Nanobody design against a phage tail assembly chaperone

The target is the phage tail assembly chaperone protein (E, or 41 or 14) from Halalkalibacterium halodurans.

Target sequence: MEVTLVQDGEKKTYFSPDFISGRMMRRAMEIRKEMDLSFIGPEELDEVVDYLCEVFGNQFTRDQVYDGLDLDDLDTFIRDTLLDILYPKRKRDEENADDKKK

Starting nanobody, numbered sequentially along the chain: QVQLVESGGGLVQAEGSLRLSCLVSGDLFFLFDVGWYRQAPGKQREFVARINFLGRTKYADSVRGRFTISKDNSKKTLYLQMGSLQPEDTAVYYCRLDFPREYWGQGTQVTVSS

Computed backbone of the complex, before any changes:
């Protein structure tokens, strides 16, 4: 997984570690359950972004995410990274194949 | 496997109100951009409104100030509150979700009489 942040007017690309621990997966599942049941406000957004910083090994801070992505890129970063953890591309590819067979 | 089911359409007099609902089956509803489109007979389908998972909304100019999009993540339901309805709002209204591919509902007919 990757993200590109604007820092001091320059773009820098970060990559997540290859290994995502079972603890980090469990936290993603908790986030999914909370967001399925609640309104997403600033506190929930902060929690999600803090989690994503940890997924990237804390190579950047929450403030660097909020300052380094415009509104549309922040949306894309959160969505794509959570989907990669919770609904891996392999599982999505299998579901698309099943849809084609139907 | 995602299914979208619209409801709440019907016949209403001009200046009236309707609320459309779209029930979304499937996981991860809270993450997706969801929206409403409409199609009048003989015309192309056009954008009406959308809402993203952060709650950010966008409206077509023709409905701004009259329609309000909202969602309820716990019910996996998208809403369109339509006020000050005019005959020009007559169309089939579709809900749309963009993940993992584009999904459309079957549509619900809205008819506004003068």
């Amino acid at each position: 997984m990757e993200v590109t942040l604007v820092q001091d007017g320059e773009k820098k690309t970060y990559f997540s570690p290859d290994f995502i621990s079972g603890r980090m997966m469990r936290r993603a599942m908790e986030i999914r359950k909370e967001m399925d049941l609640s309104f997403i406000g600033p506190e929930e957004l902060d929690e999600v972004v803090d989690y994503l910083c940890e997924v990237f090994g804390n190579q950047f801070t929450r403030d660097q995410v909020y300052d380094g992505l415009d509104l549309d890129d922040l949306d894309t970063f959160i969505r794509d990274t959570l989907l990669d953890i919770l609904y891996p591309k392999r599982k999505r590819d299998e579901e698309n194949a099943d849809d084609k067979k139907k | 496997q995602v299914q979208l089911v619209e409801s709440g359409g019907g016949l209403v007099q001009a200046e009236g109100s309707l609320r459309l609902s779209c029930l979304v089956s499937g996981d991860l509803f809270f993450l997706f951009d969801v929206g409403w489109y409409r199609q009048a007979p003989g015309k192309q389908r056009e954008f009406v409104a959308r809402i993203n998972f952060l709650g950010r909304t966008k409206y077509a100019d023709s409905v701004r100030g009259r329609f309000t999009i909202s969602k309820d993540n716990s019910k996996k339901t998208l809403y369109l509150q339509m006020g000050s309805l005019q005959p020009e709002d007559t169309a089939v209204y579709y809900c749309r979700l963009d993940f993992p591919r584009e999904y459309w509902g079957q549509g619900t007919q809205v008819t506004v009489s003068s």

Every structure and binding effect described here is inferred by computation, and none has been observed in an experiment.

What does Arg56Lys do to the starting nanobody, our first reference? Computed binding goes down. In CDR2, the binder's Arg56 rests against target Leu71 and forms a salt bridge with target Asp72. Lysine keeps the charge but lacks arginine's flat, branched tip, and the variant has no reliable pose. Positive charge alone is apparently not enough to reproduce what arginine does here.

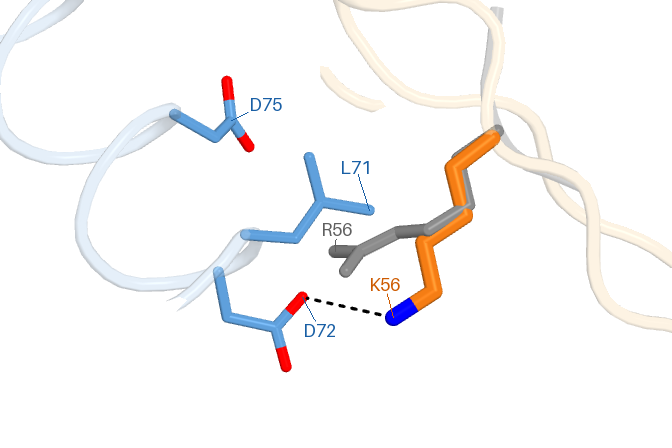
Arg56Lys near target Leu71, Asp72 and Asp75, with the old side chain gray, the new one orange and target residues blue. Throughout, dashed lines are the polar contacts of just the one model drawn; some don't hold up in repeat predictions, and the text doesn't count them.

How does Asp27Tyr/Phe30Leu/Arg56Ile/Phe99Asn compare with the same reference? It comes out behind in the prediction. In the reference, binder Asp27 and Arg56 pair with target Arg32 and Asp72, Phe30 lies against target Arg32 and Met35, and Phe99 covers target Leu83. Removing those charges and rings disturbs all three CDRs at once. The variant cannot be placed with confidence, and no single edit can be blamed.

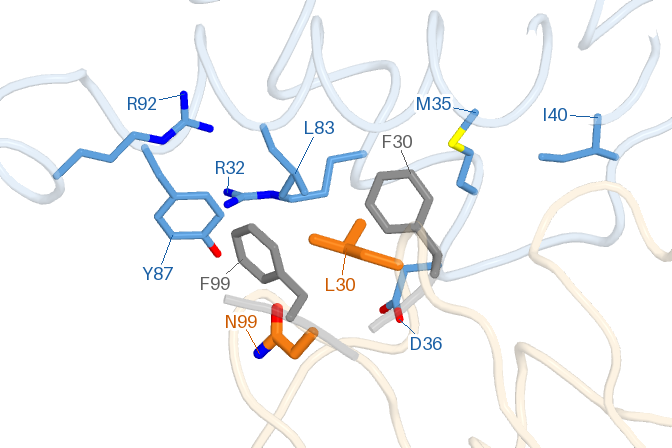
Phe30Leu and Phe99Asn, with target residues including Arg32, Met35 and Leu83.

What happens with Asp27Glu/Leu31Val/Leu54Arg? Computed binding falls, so the reference stands. Binder Leu31 normally packs against target Leu82 and Leu83 while its backbone hydrogen-bonds to target Arg79, and valine may be too short for that site. Glutamate lengthens the partner of target Arg32, and arginine puts a charge where binder Leu54 grazes target Leu45. Without a dependable pose, these remain possible causes only.

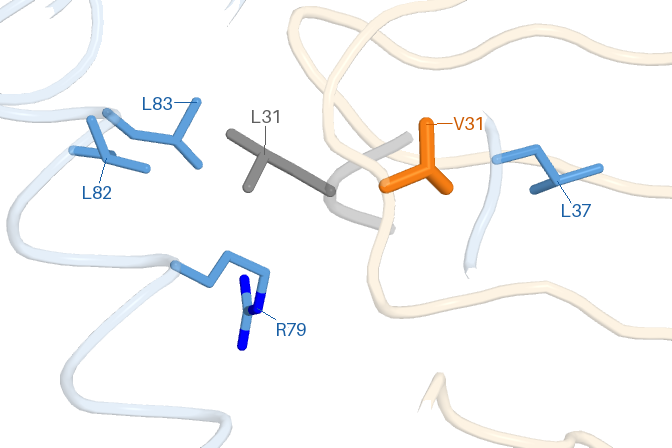
Leu31Val beside target Leu37, Arg79, Leu82 and Leu83.

Where does Phe30Trp/Asp33Leu/Phe53Leu/Arg56Gln land? It comes out ahead in the prediction and becomes the reference. In CDR1, the larger Trp30 keeps contact with target Met35 and exchanges target Arg32 for Asp36 and Ile40. In CDR2, Leu53 preserves the packing on target Asp75 and Ile78 and adds a backbone hydrogen bond to that aspartate. The unedited binder Leu31 gains packing on target Ile78 and Arg79.

There are costs too. Binder Leu33 and Gln56 give up the salt bridges to target Arg79 and Asp72, although Gln56 stays against target Leu71, and binder Asn52 and Asn73 lose hydrogen bonds. A better nonpolar fit plausibly outweighs these losses, but the credit belongs to the whole set.

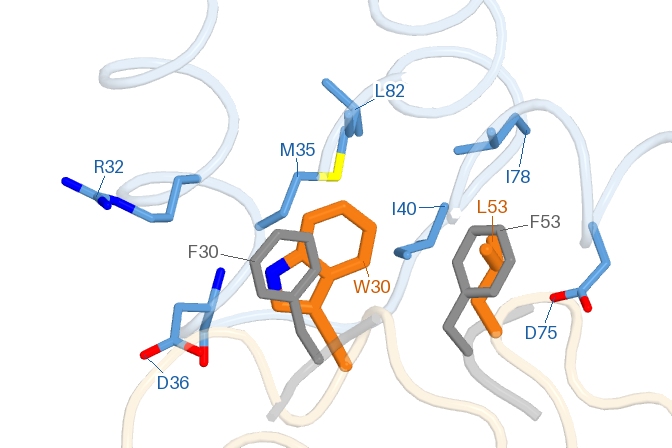
Phe30Trp and Phe53Leu, with target residues including Met35, Ile40, Asp75 and Ile78.

What about Leu53Gly/Pro100Leu/Tyr103His? Computed binding drops sharply, and no trustworthy pose emerges. Binder Pro100 and Tyr103, in CDR3, have no lasting contact with the target, which makes position 53 the natural suspect. Glycine removes the side chain that lies against target Asp75 and Ile78 and may loosen the loop, though the CDR3 edits could also matter through loop shape.

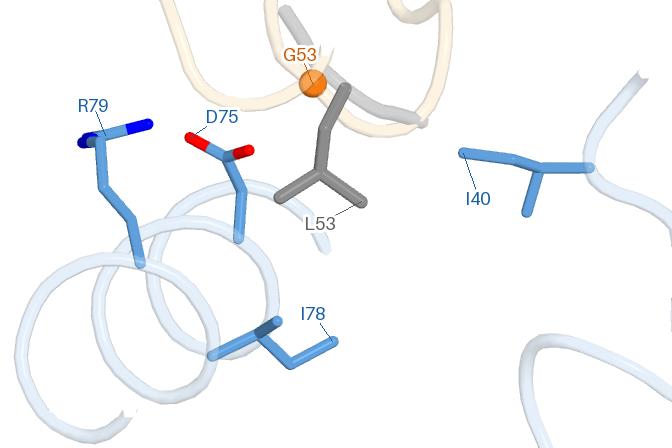
Leu53Gly near target Ile40, Asp75, Ile78 and Arg79.

How does Trp30Leu/Leu33Thr/Asn52Ala/Pro100Arg fare? The prediction puts it behind the reference. Binder Thr33 gains a hydrogen bond to target Arg79, and Arg100 reaches target Asp84 with a salt bridge and the backbone of target Tyr87 with a hydrogen bond. But Leu30 retains only target Asp36, Ala52 hardly reaches target Asp75, and in the shifted pose binder Leu31 loses its packing on target Ile78 and Arg79. The new polar contacts seem not to repay the lost packing.

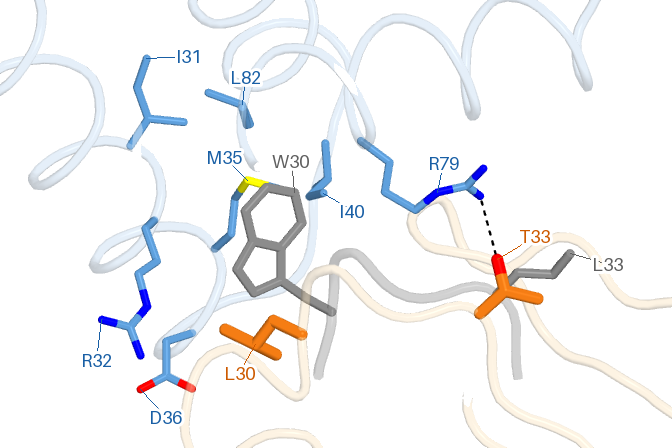
Trp30Leu and Leu33Thr, with target residues including Met35, Asp36, Ile40 and Arg79.

What follows from Phe32Ala/Phe99Leu/Pro100Ser? Computed binding goes up, and this design takes over as the reference. Binder Phe32 and Phe99 both pressed on target Leu83. Now Leu99 holds that contact, while Ala32 only brushes target Arg79 and Ser100 skims target Leu83 and Arg92. Binder Leu31 recovers its backbone hydrogen bond to target Arg79, as Leu28 loses one to target Asp36. Removing two rings may relieve crowding beside the target's helix, though the edits are not separated.

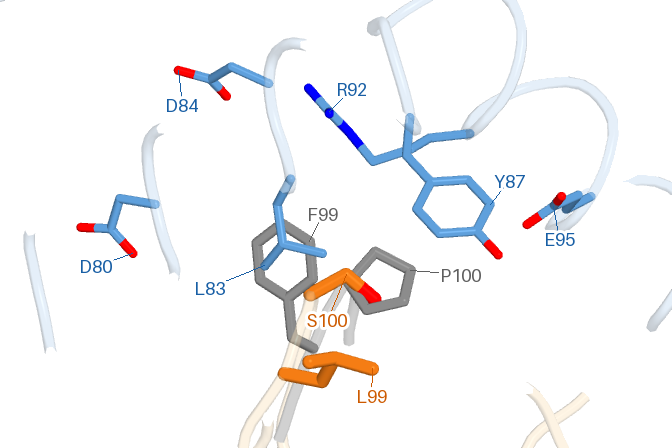
Phe99Leu and Pro100Ser, with target residues including Leu83, Tyr87 and Arg92.

What is the effect of Val34Leu/Ser100Glu/Glu102Val? It moves ahead in the prediction, and all three edits are carried forward. Binder Glu100 now lies against target Tyr87, where its longer side chain can meet the ring. Binder Trp30 adds packing on target Ile31 while losing a hydrogen bond to target Asp36, which now pairs with the framework's Lys76. Binder positions 34 and 102 make no persistent contact before or after, so any contribution from them is probably indirect.

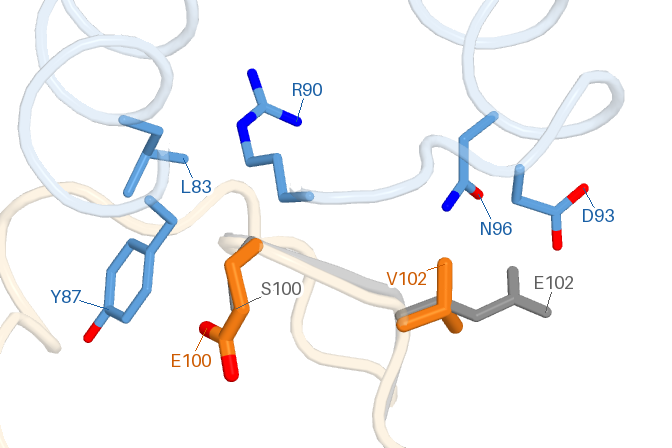
Ser100Glu and Glu102Val, with the old binder laid onto the new pose and target residues including Leu83, Tyr87 and Arg90.

What does Leu99Ile do on its own? Computed binding goes down. Binder Leu99 packs against target Leu83, whereas Ile99 scarcely meets it. The two side chains have the same size and similar hydrophobicity, but isoleucine branches closer to the backbone. That difference in shape probably keeps it from reaching the target's leucine as well.

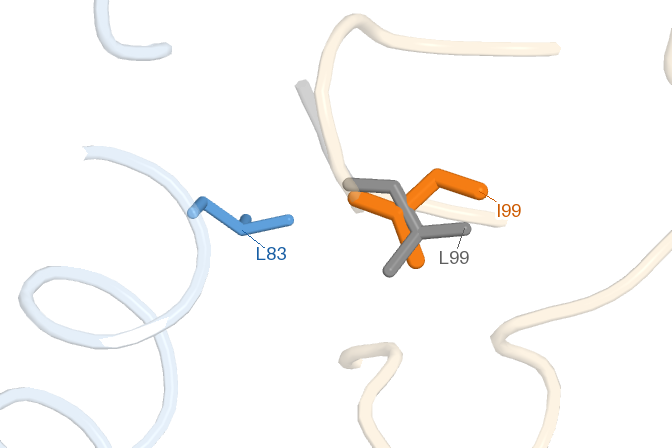
Leu99Ile next to target Leu83.

And Ala32Tyr, also alone? It falls far behind in the prediction. Like the alanine, binder Tyr32 makes only glancing contact with target Arg79, and binder Glu100 loses its packing on target Tyr87. These modest changes do not fully explain so large a drop. The ring may crowd the neighboring loops, which would agree with the earlier gain when Phe32 was removed along with other edits.

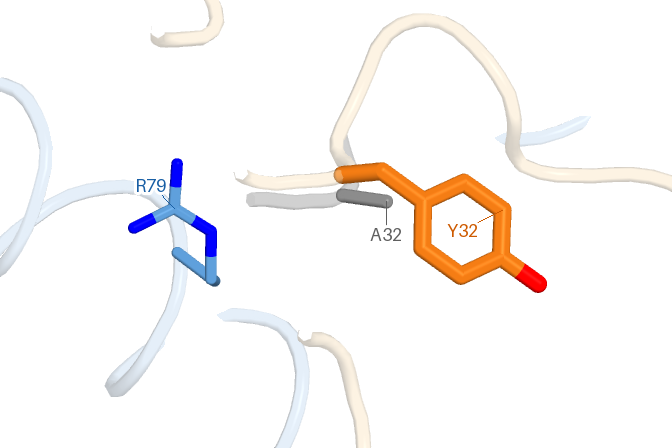
Ala32Tyr next to target Arg79.

How does the reference respond to Leu31Met/Leu54Ala/Asp98Arg/Leu99Phe? There is a steep fall in computed binding, and the pose becomes uncertain. In the reference, binder Leu31 sits among target Ile78, Arg79, Leu82 and Leu83, Leu54 among target Leu45, Leu71, Leu74 and Asp75, and Leu99 on target Leu83. All three fits are altered together. Arginine at binder position 98 also brings a like charge near target Arg79, so several causes are plausible.

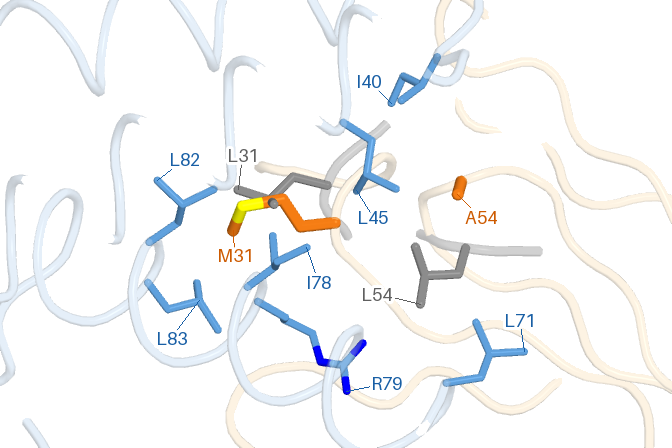
Leu31Met and Leu54Ala, with target residues including Leu45, Leu71, Ile78 and Leu82.

What comes of Leu28Tyr? Computed binding rises, making this the new reference. Binder Leu28 packed on target Arg32 and Tyr87, with a backbone hydrogen bond to target Asp36. Tyr28 instead packs on target Lys33 and Leu86 and bonds backbone to backbone with that lysine. Binder Asp27 gains a salt bridge to target Lys33, and Trp30 a hydrogen bond to the backbone of target Arg32.

Binder Trp30 does lose target Leu82, and Lys76 its pairing with target Asp36. Since this is a single edit, the net gain belongs to the tyrosine, which appears to settle CDR1 into a more favorable alignment with the target's loop.

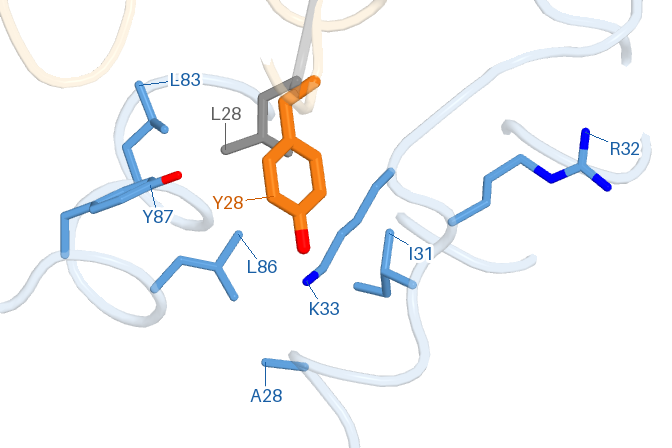
Leu28Tyr, with target residues including Arg32, Lys33, Leu86 and Tyr87.

Where does Tyr28Leu/Gln56Arg/Glu100Arg stand? It trails the reference in the prediction. Binder Arg56 restores the salt bridge to target Asp72, and Arg100 packs on target Leu83 and Tyr87. However, the pose shifts, Leu28 returns to its former partners, and binder residues 27 and 28 both lose target Lys33. Undoing the previous round's gain is a likely cause, so neither arginine can be judged separately.

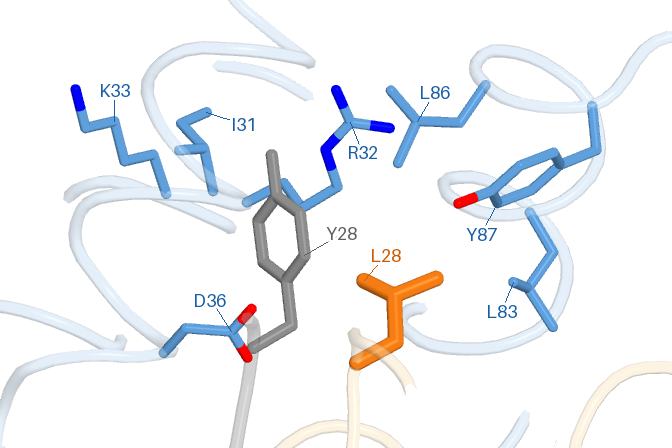
Tyr28Leu, with target residues including Arg32, Lys33, Asp36 and Tyr87.

What results from Asp27Asn/Leu31Ile/Leu54Glu? Computed binding goes down a long way, with no convincing pose. Asparagine cannot keep binder Asp27's salt bridge to target Lys33, although it removes a like charge near target Glu34. Isoleucine changes the branching at the closely packed binder position 31. Glutamate brings a negative charge among the target's leucines and beside its Asp75, which is chemically the most evident mismatch, though it is not tested alone.

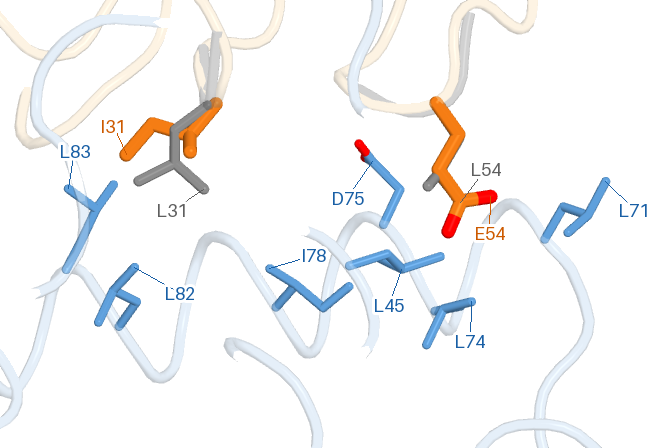
Leu31Ile and Leu54Glu, laid onto the reference pose, with target residues including Leu45, Leu74, Asp75 and Leu82.

How does Trp30Glu/Leu31Asp/Leu54Tyr turn out? The prediction leaves it far behind, again without a reliable pose. In the reference, binder Trp30 spreads over target Ile31, Glu34, Met35 and Ile40, while binder Leu31 lies against the target's helix. Acidic replacements would sacrifice that nonpolar surface and be costly to bury. Tyrosine may also be too bulky for the site that binder Leu54 occupies.

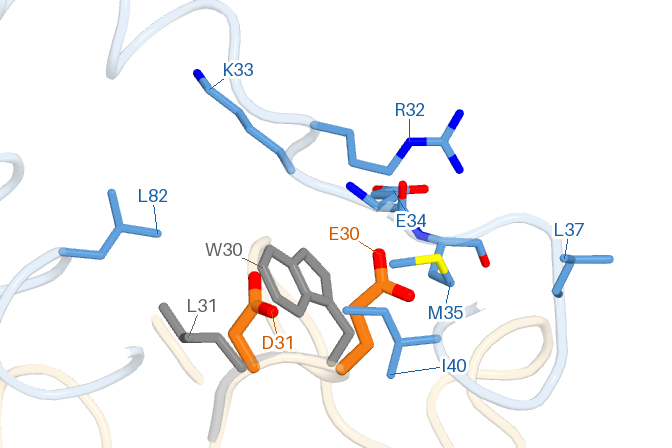
Trp30Glu and Leu31Asp, laid onto the reference pose, with target residues including Glu34, Met35, Ile40 and Leu82.

What does Leu33Tyr/Leu53Ile/Leu54Val bring? Computed binding declines, and the reference is kept. Binder Tyr33 gains a hydrogen bond to target Asp75 and packs on it and on target Arg79, while Ile53 still meets target Ile78. The shorter Val54, however, touches only target Asp75, leaving the target's Leu45, Leu71 and Leu74 behind. The pose also shifts, breaking CDR1's bonds to target Lys33. These losses probably outweigh what the tyrosine adds.

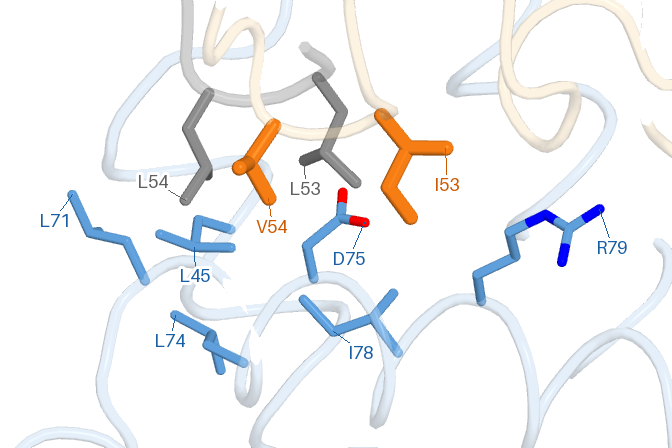
Leu53Ile and Leu54Val, with target residues including Leu45, Leu71, Leu74 and Ile78.

The best design overall is the reference established by Leu28Tyr, which has a confidently modelled interface and comes out far ahead of the start in the prediction. Its edits are Leu28Tyr/Phe30Trp/Phe32Ala/Asp33Leu/Val34Leu/Phe53Leu/Arg56Gln/Phe99Leu/Pro100Glu/Glu102Val.

Final nanobody: QVQLVESGGGLVQAEGSLRLSCLVSGDYFWLALLGWYRQAPGKQREFVARINLLGQTKYADSVRGRFTISKDNSKKTLYLQMGSLQPEDTAVYYCRLDLERVYWGQGTQVTVSS

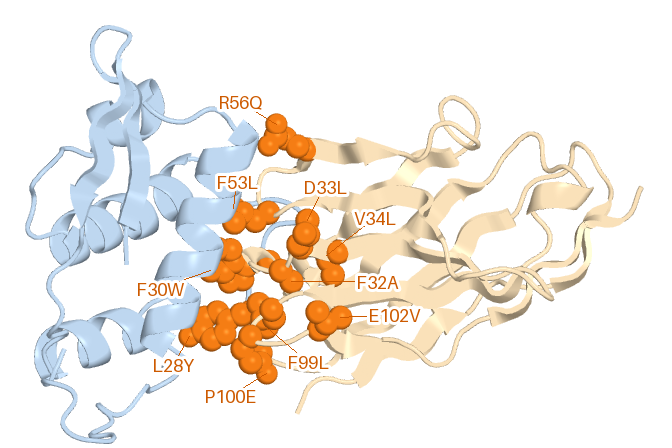
The whole final complex, with the target pale blue, the binder pale orange and side chains that differ from the start as orange spheres.

Against this target, the predictions favor well-fitted nonpolar side chains supported by backbone hydrogen bonds. On the target's loop, they favor tyrosine at binder position 28 against target Lys33 and Leu86, aspartate at 27 paired with that lysine, and tryptophan at 30 over target Ile31, Met35 and Ile40. The binder's unedited framework residues 71 to 74 and 76 also meet this loop.

Along the target's helices, the predictions favor leucines: binder 31 against target Ile78, Leu82 and Leu83, binder 53 against target Asp75 and Ile78, binder 54 against target Leu45, Leu71 and Leu74, and binder 99 against target Leu83. Alanine at binder 32, glutamine at 56 and glutamate at 100 complete the preferred set. Single edits support the choices at 28, 32 and 99, while the rest depend on combined edits.

The predictions argue against a bulky ring at binder position 32 and isoleucine at 99, and, less directly, against shrinking or charging the residues at 30, 31 and 54. Extra salt bridges or hydrogen bonds do not raise computed binding in the variants that also give up packing or the grip on target Lys33.